A minibinder against a bacterial VOC family protein

The surface covered by the binder was a stretch of β-strands, flanked by loops and a short helix, on a bacterial VOC family protein. The binder, 67 residues long, lay across it with its second and third helices. All statements about binding were inferred from predicted structures, and neither structures nor outcomes were measured.

Target sequence: MGLMGVSQDRPEPDSLSGRISALSSVAIEIRNPDIARHFYTETLGMQLVSNGEGPHAPLLVQPCEGGPSLMLFRLLDASSELAAASASRLHWTGLSLTTDNVDAVYRRLQDRNVQVLQSPQTKPWGVRDCVFADPDGNVFNLVQSVPV

Starting binder sequence: SEAERAMKEETRRIAKRLRARDPRLADDFLARMEELERRAKEYGLSSGELMAMQRRAIRAAEDILSR

At the start, the binder's Arg39, Tyr43, Leu45 and Met53 surrounded the target's Phe73, while its Arg32 and Arg56 formed salt bridges with the target's Glu29. Binder residues Leu25, Phe29, Ala60 and Ile64 rested on the target helix bearing Glu81 and Leu82. Each trial was made on, and compared with, the best design so far.

(1) The F29W and L45K variant lost predicted affinity. The binder's Phe29 had touched the target's Leu82, and Leu45, in a binder loop, had lain against the target's Met71 and Phe73. No reliable pose emerged. Added bulk or a charge on a nonpolar patch could have been responsible.

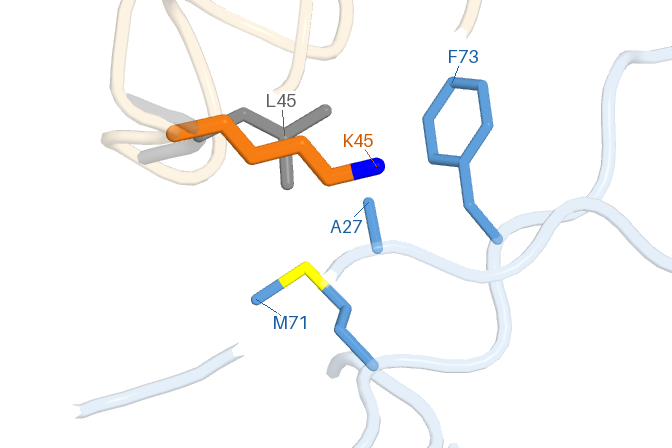
L45K near target Ala27, Met71 and Phe73, with the old side chain gray, the new one orange and target residues blue. In every panel, a dashed line is a polar contact in that particular model; only those that persist from model to model count as bonds in the text.

(2) A31R with R39E was predicted to be detrimental to binding. On the binder's second helix, Ala31 had made no consistent contact, whereas Arg39 had leaned on the target's His56 and Phe73. The variant could not be placed with confidence; a carboxylate may have suited that aromatic surface poorly.

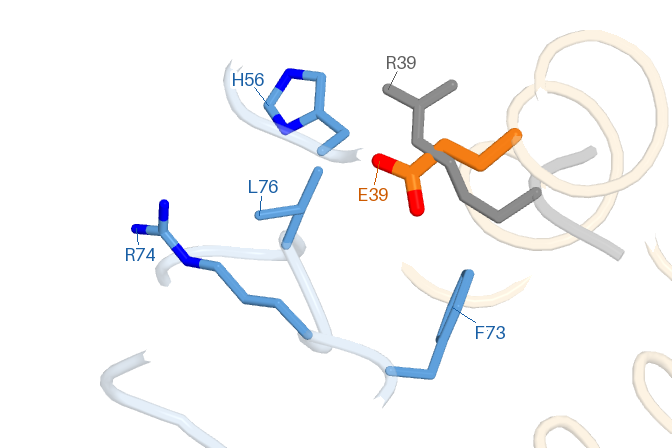
R39E near target His56, Phe73, Arg74 and Leu76.

(3) Computationally, the binder carrying L45D, E49R and R56Q bound less favorably. These edits made the binder's nonpolar Leu45 acidic, reversed the charge of Glu49, which had hydrogen-bonded to the target's Ser25, and removed Arg56, the partner of the target's Glu29 and Asn138. The pose became uncertain, and no single edit could be blamed.

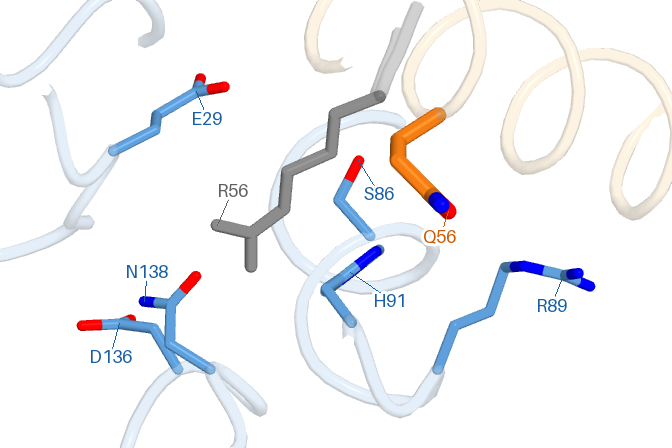
R56Q near target Glu29, His91, Asp136 and Asn138.

(4) The next pair, R39N and A61Y, worsened modelled binding. Asparagine offered less surface than the binder's Arg39 had laid on the target's His56 and Phe73, and tyrosine added bulk where Ala61 had only grazed the target's Leu82. Without a dependable pose, either explanation remained conjecture.

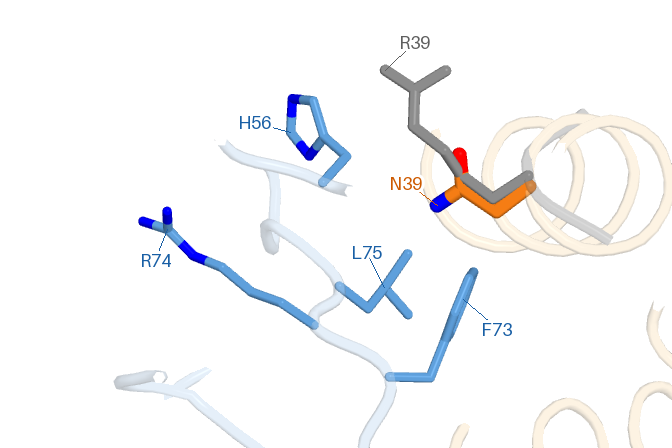
R39N, superposed on the earlier design's pose, near target His56, Phe73 and Leu75.

(5) Swapping in R39I and A52R gave a stronger predicted binder. Its Ile39 gave up the target's His56 but kept Phe73, plausibly a good match for a branched hydrocarbon. On the third helix, Arg52 hydrogen-bonded to the backbone of the target's Ala27, where alanine had made no steady contact. The binder's Glu49 also shifted from the target's Ser25 to that backbone. Both edits were carried forward.

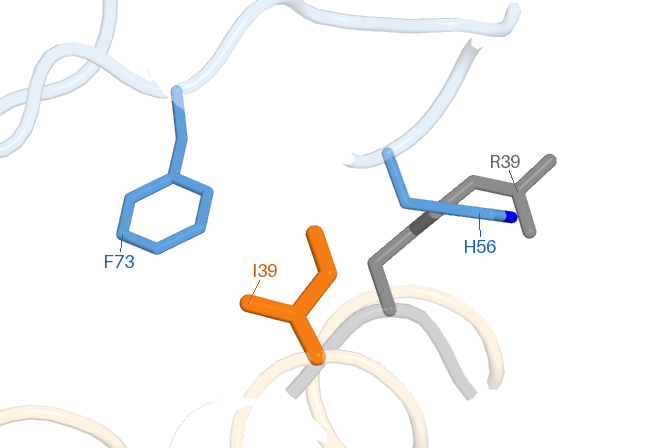
R39I near target His56 and Phe73.

(6) The R32F and E49Y variant lost much of its predicted affinity. The binder's Arg32 had paired with the target's Glu29 while lying along Leu75 and Leu82, and its Glu49 had bonded to the target's Ala27 backbone. No trustworthy pose remained. A phenyl ring might cover the leucines, but could not supply the salt bridge.

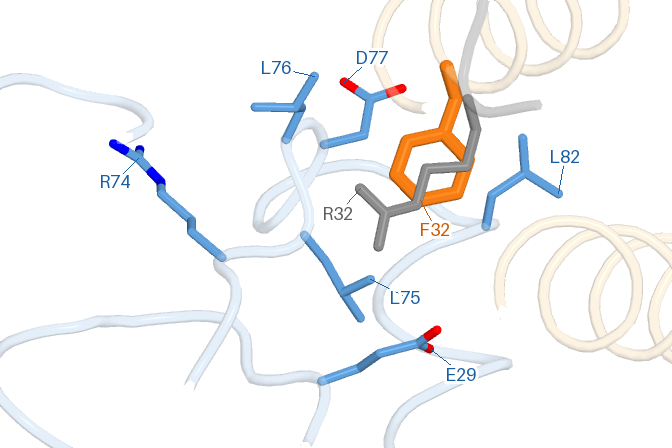
R32F near target Glu29, Leu75, Leu76 and Leu82.

(7) R32Y, I39W and R52A together were predicted to be highly detrimental, and the binder's placement was unresolved. It again lacked the Arg32 salt bridge to the target's Glu29, and also the Arg52 bond to the target's Ala27. Tryptophan may additionally have been too large beside the target's Phe73.

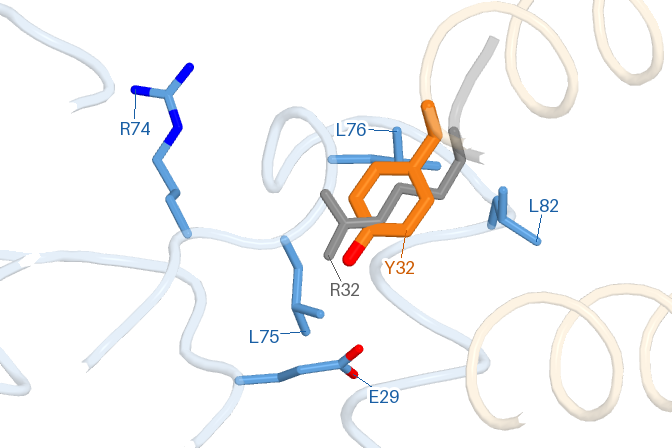
R32Y near target Glu29, Leu75, Leu76 and Leu82.

(8) In the calculations, the binder carrying A31E and E35N bound more favorably. Its Glu31 reached the target's Leu76, which alanine had not. Glu35 had touched Leu76 and bonded to its backbone; the shorter Asn35 bonded instead to the target's Leu75 backbone and touched His56. The binder's Asp28 also exchanged an unfavorable approach to the target's Asp77 for a hydrogen bond with Ser80. A closer fit to this loop probably helped, and both edits were kept.

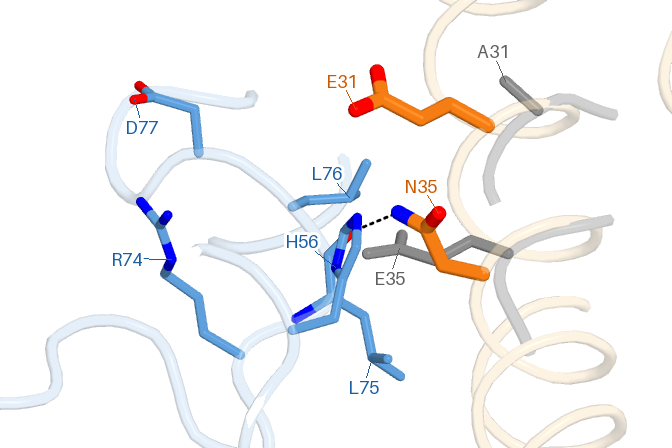
E35N and A31E near target His56, Leu75, Leu76 and Asp77.

(9) The combination of F29L and Y43S reduced modelled binding. The binder's Leu29 met the target's Leu82 more fully than phenylalanine had. However, Tyr43 had covered the target's Pro58 and Phe73, and serine scarcely reached Phe73. Loss of the ring was the likelier cause.

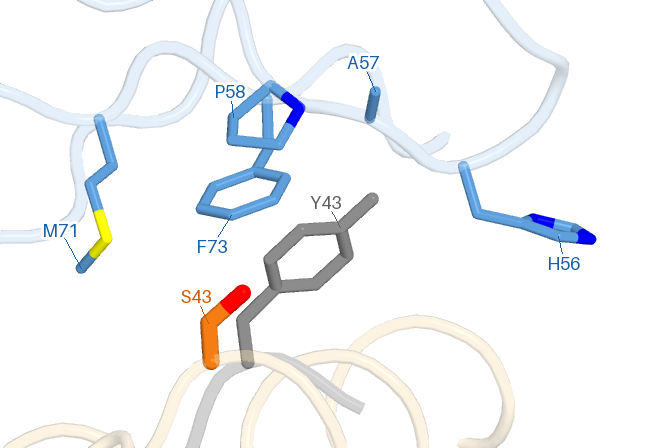
Y43S near target His56, Pro58 and Phe73.

(10) Introducing N35D and I39V left a far weaker predicted binder. Its Val39 still met the target's Phe73 and also touched Leu75, but Asp35 lost the bond to the Leu75 backbone. Unlike asparagine, aspartate has no side-chain hydrogen bond donor, which may explain this. The binder's Asp28 and Glu31 also let go of the target's Ser80 and Leu76, respectively.

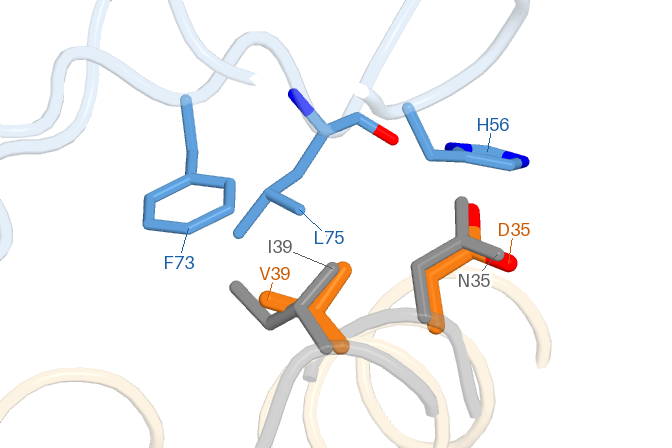
I39V and N35D near target His56, Phe73 and Leu75.

(11) The Y43H, R52Q and R56I variant suffered a large loss of predicted affinity and had no convincing pose. It put a smaller, more polar ring where the binder's Tyr43 had covered the target's Pro58 and Phe73. It also removed the arginines that had bonded to the target's Ala27 and Asp136 backbones and to Asn138, bonds that isoleucine in particular could not form.

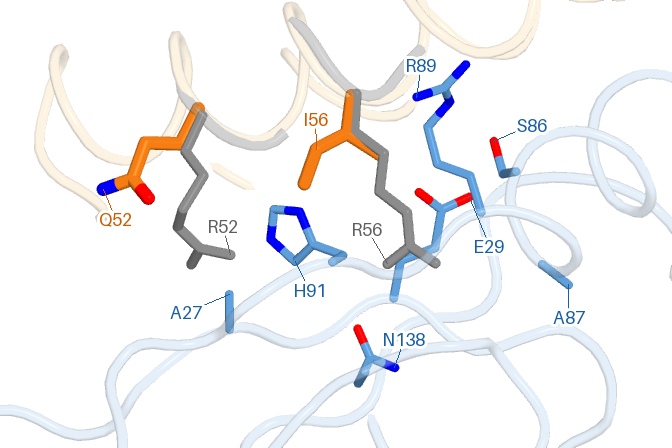
R56I and R52Q, superposed on the earlier design's pose, near target Ala27, Glu29, His91 and Asn138.

(12) L25M, L36N and R56E were predicted to harm binding severely. The binder's Leu25 and Leu36 had rested on the target's Glu81 and Leu75, respectively. Glutamate at binder position 56 would bring negative charge close to the target's Glu29 and Asp136, although repulsion could only be inferred, since the pose was unreliable.

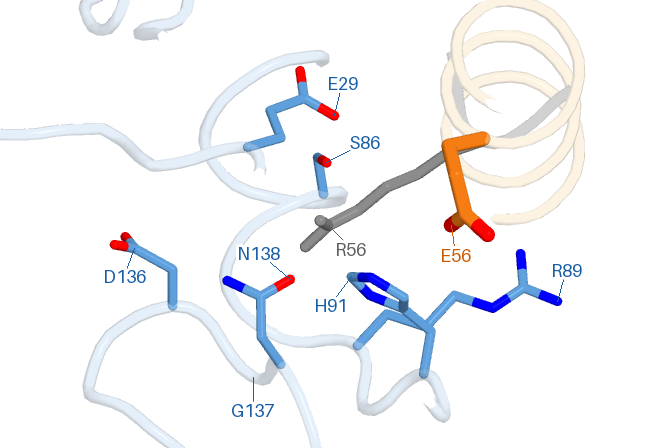
R56E near target Glu29, His91, Asp136 and Asn138.

(13) Computationally, the binder with L36S, M53F and R59D bound more favorably. Its Met53 had touched the target's Ala27 and Glu29; Phe53 kept these and extended to Ile28, Phe73 and Leu75. Ser36 largely withdrew from the target's Leu75, while Asp59 stayed against the target's Arg89, replacing a like charge with an opposite one. Broader packing and better charge matching may both have contributed. All three edits were retained.

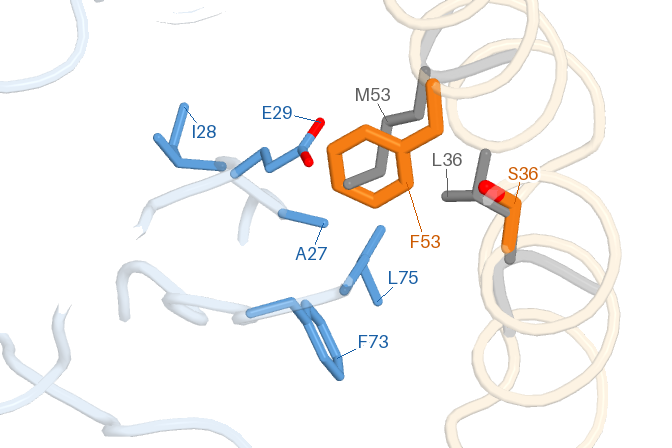
M53F and L36S near target Ala27, Ile28, Glu29, Phe73 and Leu75.

(14) The pair F53E and A61L greatly worsened modelled binding. The binder's Glu53 lost the ring's packing and sat near the target's similarly charged Glu29, and its Tyr43 came away from the target's Phe73. Leu61, like alanine, only brushed the target's Leu82, so position 53 was the more probable cause.

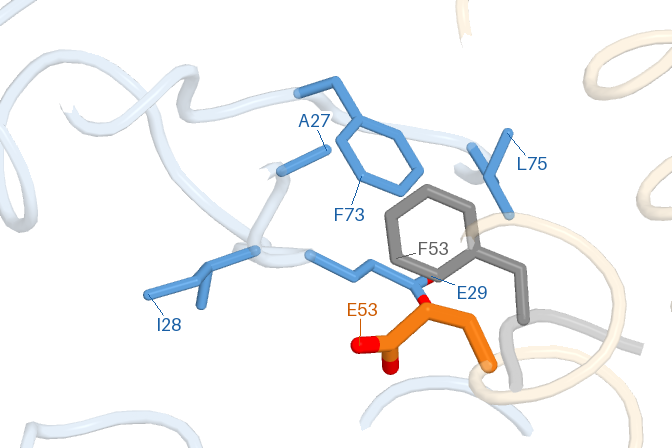
F53E near target Ala27, Ile28, Glu29, Phe73 and Leu75.

(15) Swapping in R56P, A61S and R67H produced a much weaker predicted binder. Its Arg56 had formed a salt bridge with the target's Glu29 and hydrogen bonds with Ser86, His91, Asn138 and the Asp136 backbone. Proline, which also tends to distort helices, merely touched His91. The binder's His67 lost the terminal salt bridge to the target's Glu81, while Ser61 remained marginal.

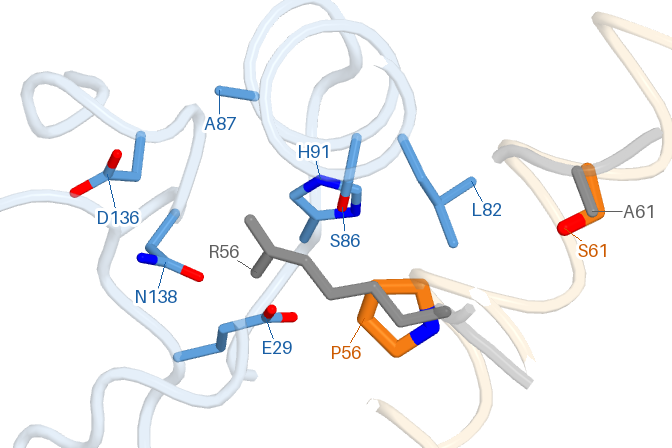
R56P and A61S near target Glu29, Leu82, His91 and Asn138.

(16) The D28F, Y43V and R56L variant lost substantial predicted affinity, and its position on the target was uncertain. Phenylalanine could not reproduce the binder's Asp28 bond to the target's Ser80, valine offered less cover for the target's Pro58 and Phe73, and leucine could make none of the polar interactions of Arg56.

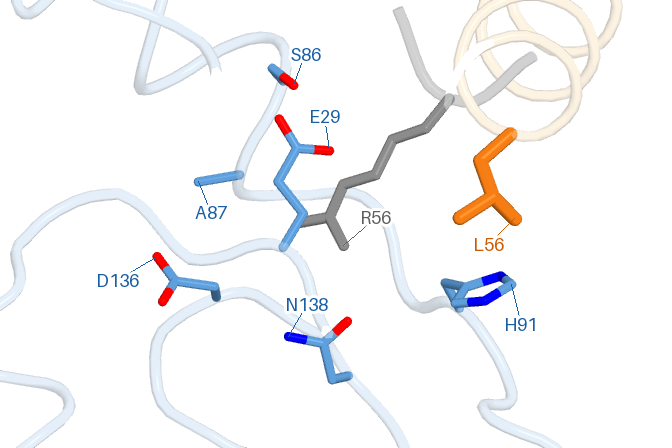
R56L near target Glu29, His91, Asp136 and Asn138.

The best design overall came from trial 13 and carried A31E, E35N, L36S, R39I, A52R, M53F and R59D. Its interface was modelled with confidence, and its predicted binding was far better than that of the starting design.

Final binder sequence: SEAERAMKEETRRIAKRLRARDPRLADDFLERMENSERIAKEYGLSSGELMRFQRRAIDAAEDILSR

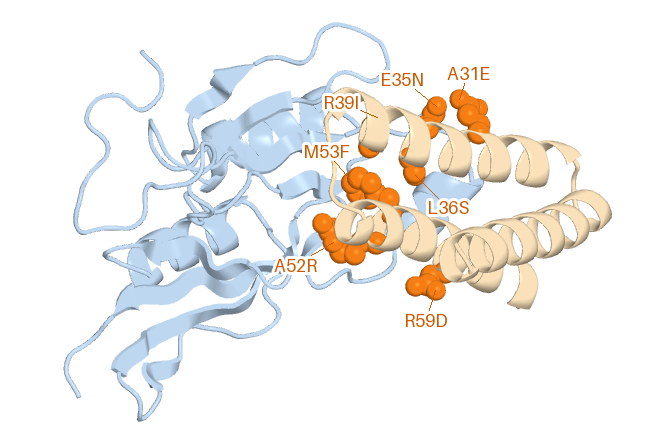
The final complex, with the target pale blue, the binder pale orange and side chains that differ from the start as orange spheres.

Since every trial combined edits, individual preferences remained inferences. The predictions favored a nonpolar center over the target's Phe73 and Leu75, with phenylalanine at binder position 53, isoleucine at 39 and tyrosine at 43. Around it, they favored arginines at 32 and 56 to pair with the target's Glu29, with Arg56 also bonding to His91 and Asn138. Exposed target backbone suited hydrogen bond donors, namely Arg52 at Ala27 and Asn35 at Leu75. At the margins, the favored binder set Asp28 and Glu31 against the target's Ser80 and Leu76, Asp59 against Arg89, and Ala60 and Ile64 against the short helix. The predictions argued against acidic residues at binder positions 35, 39, 45, 53 and 56, against smaller side chains at 43, and against replacing Arg32 or Arg56.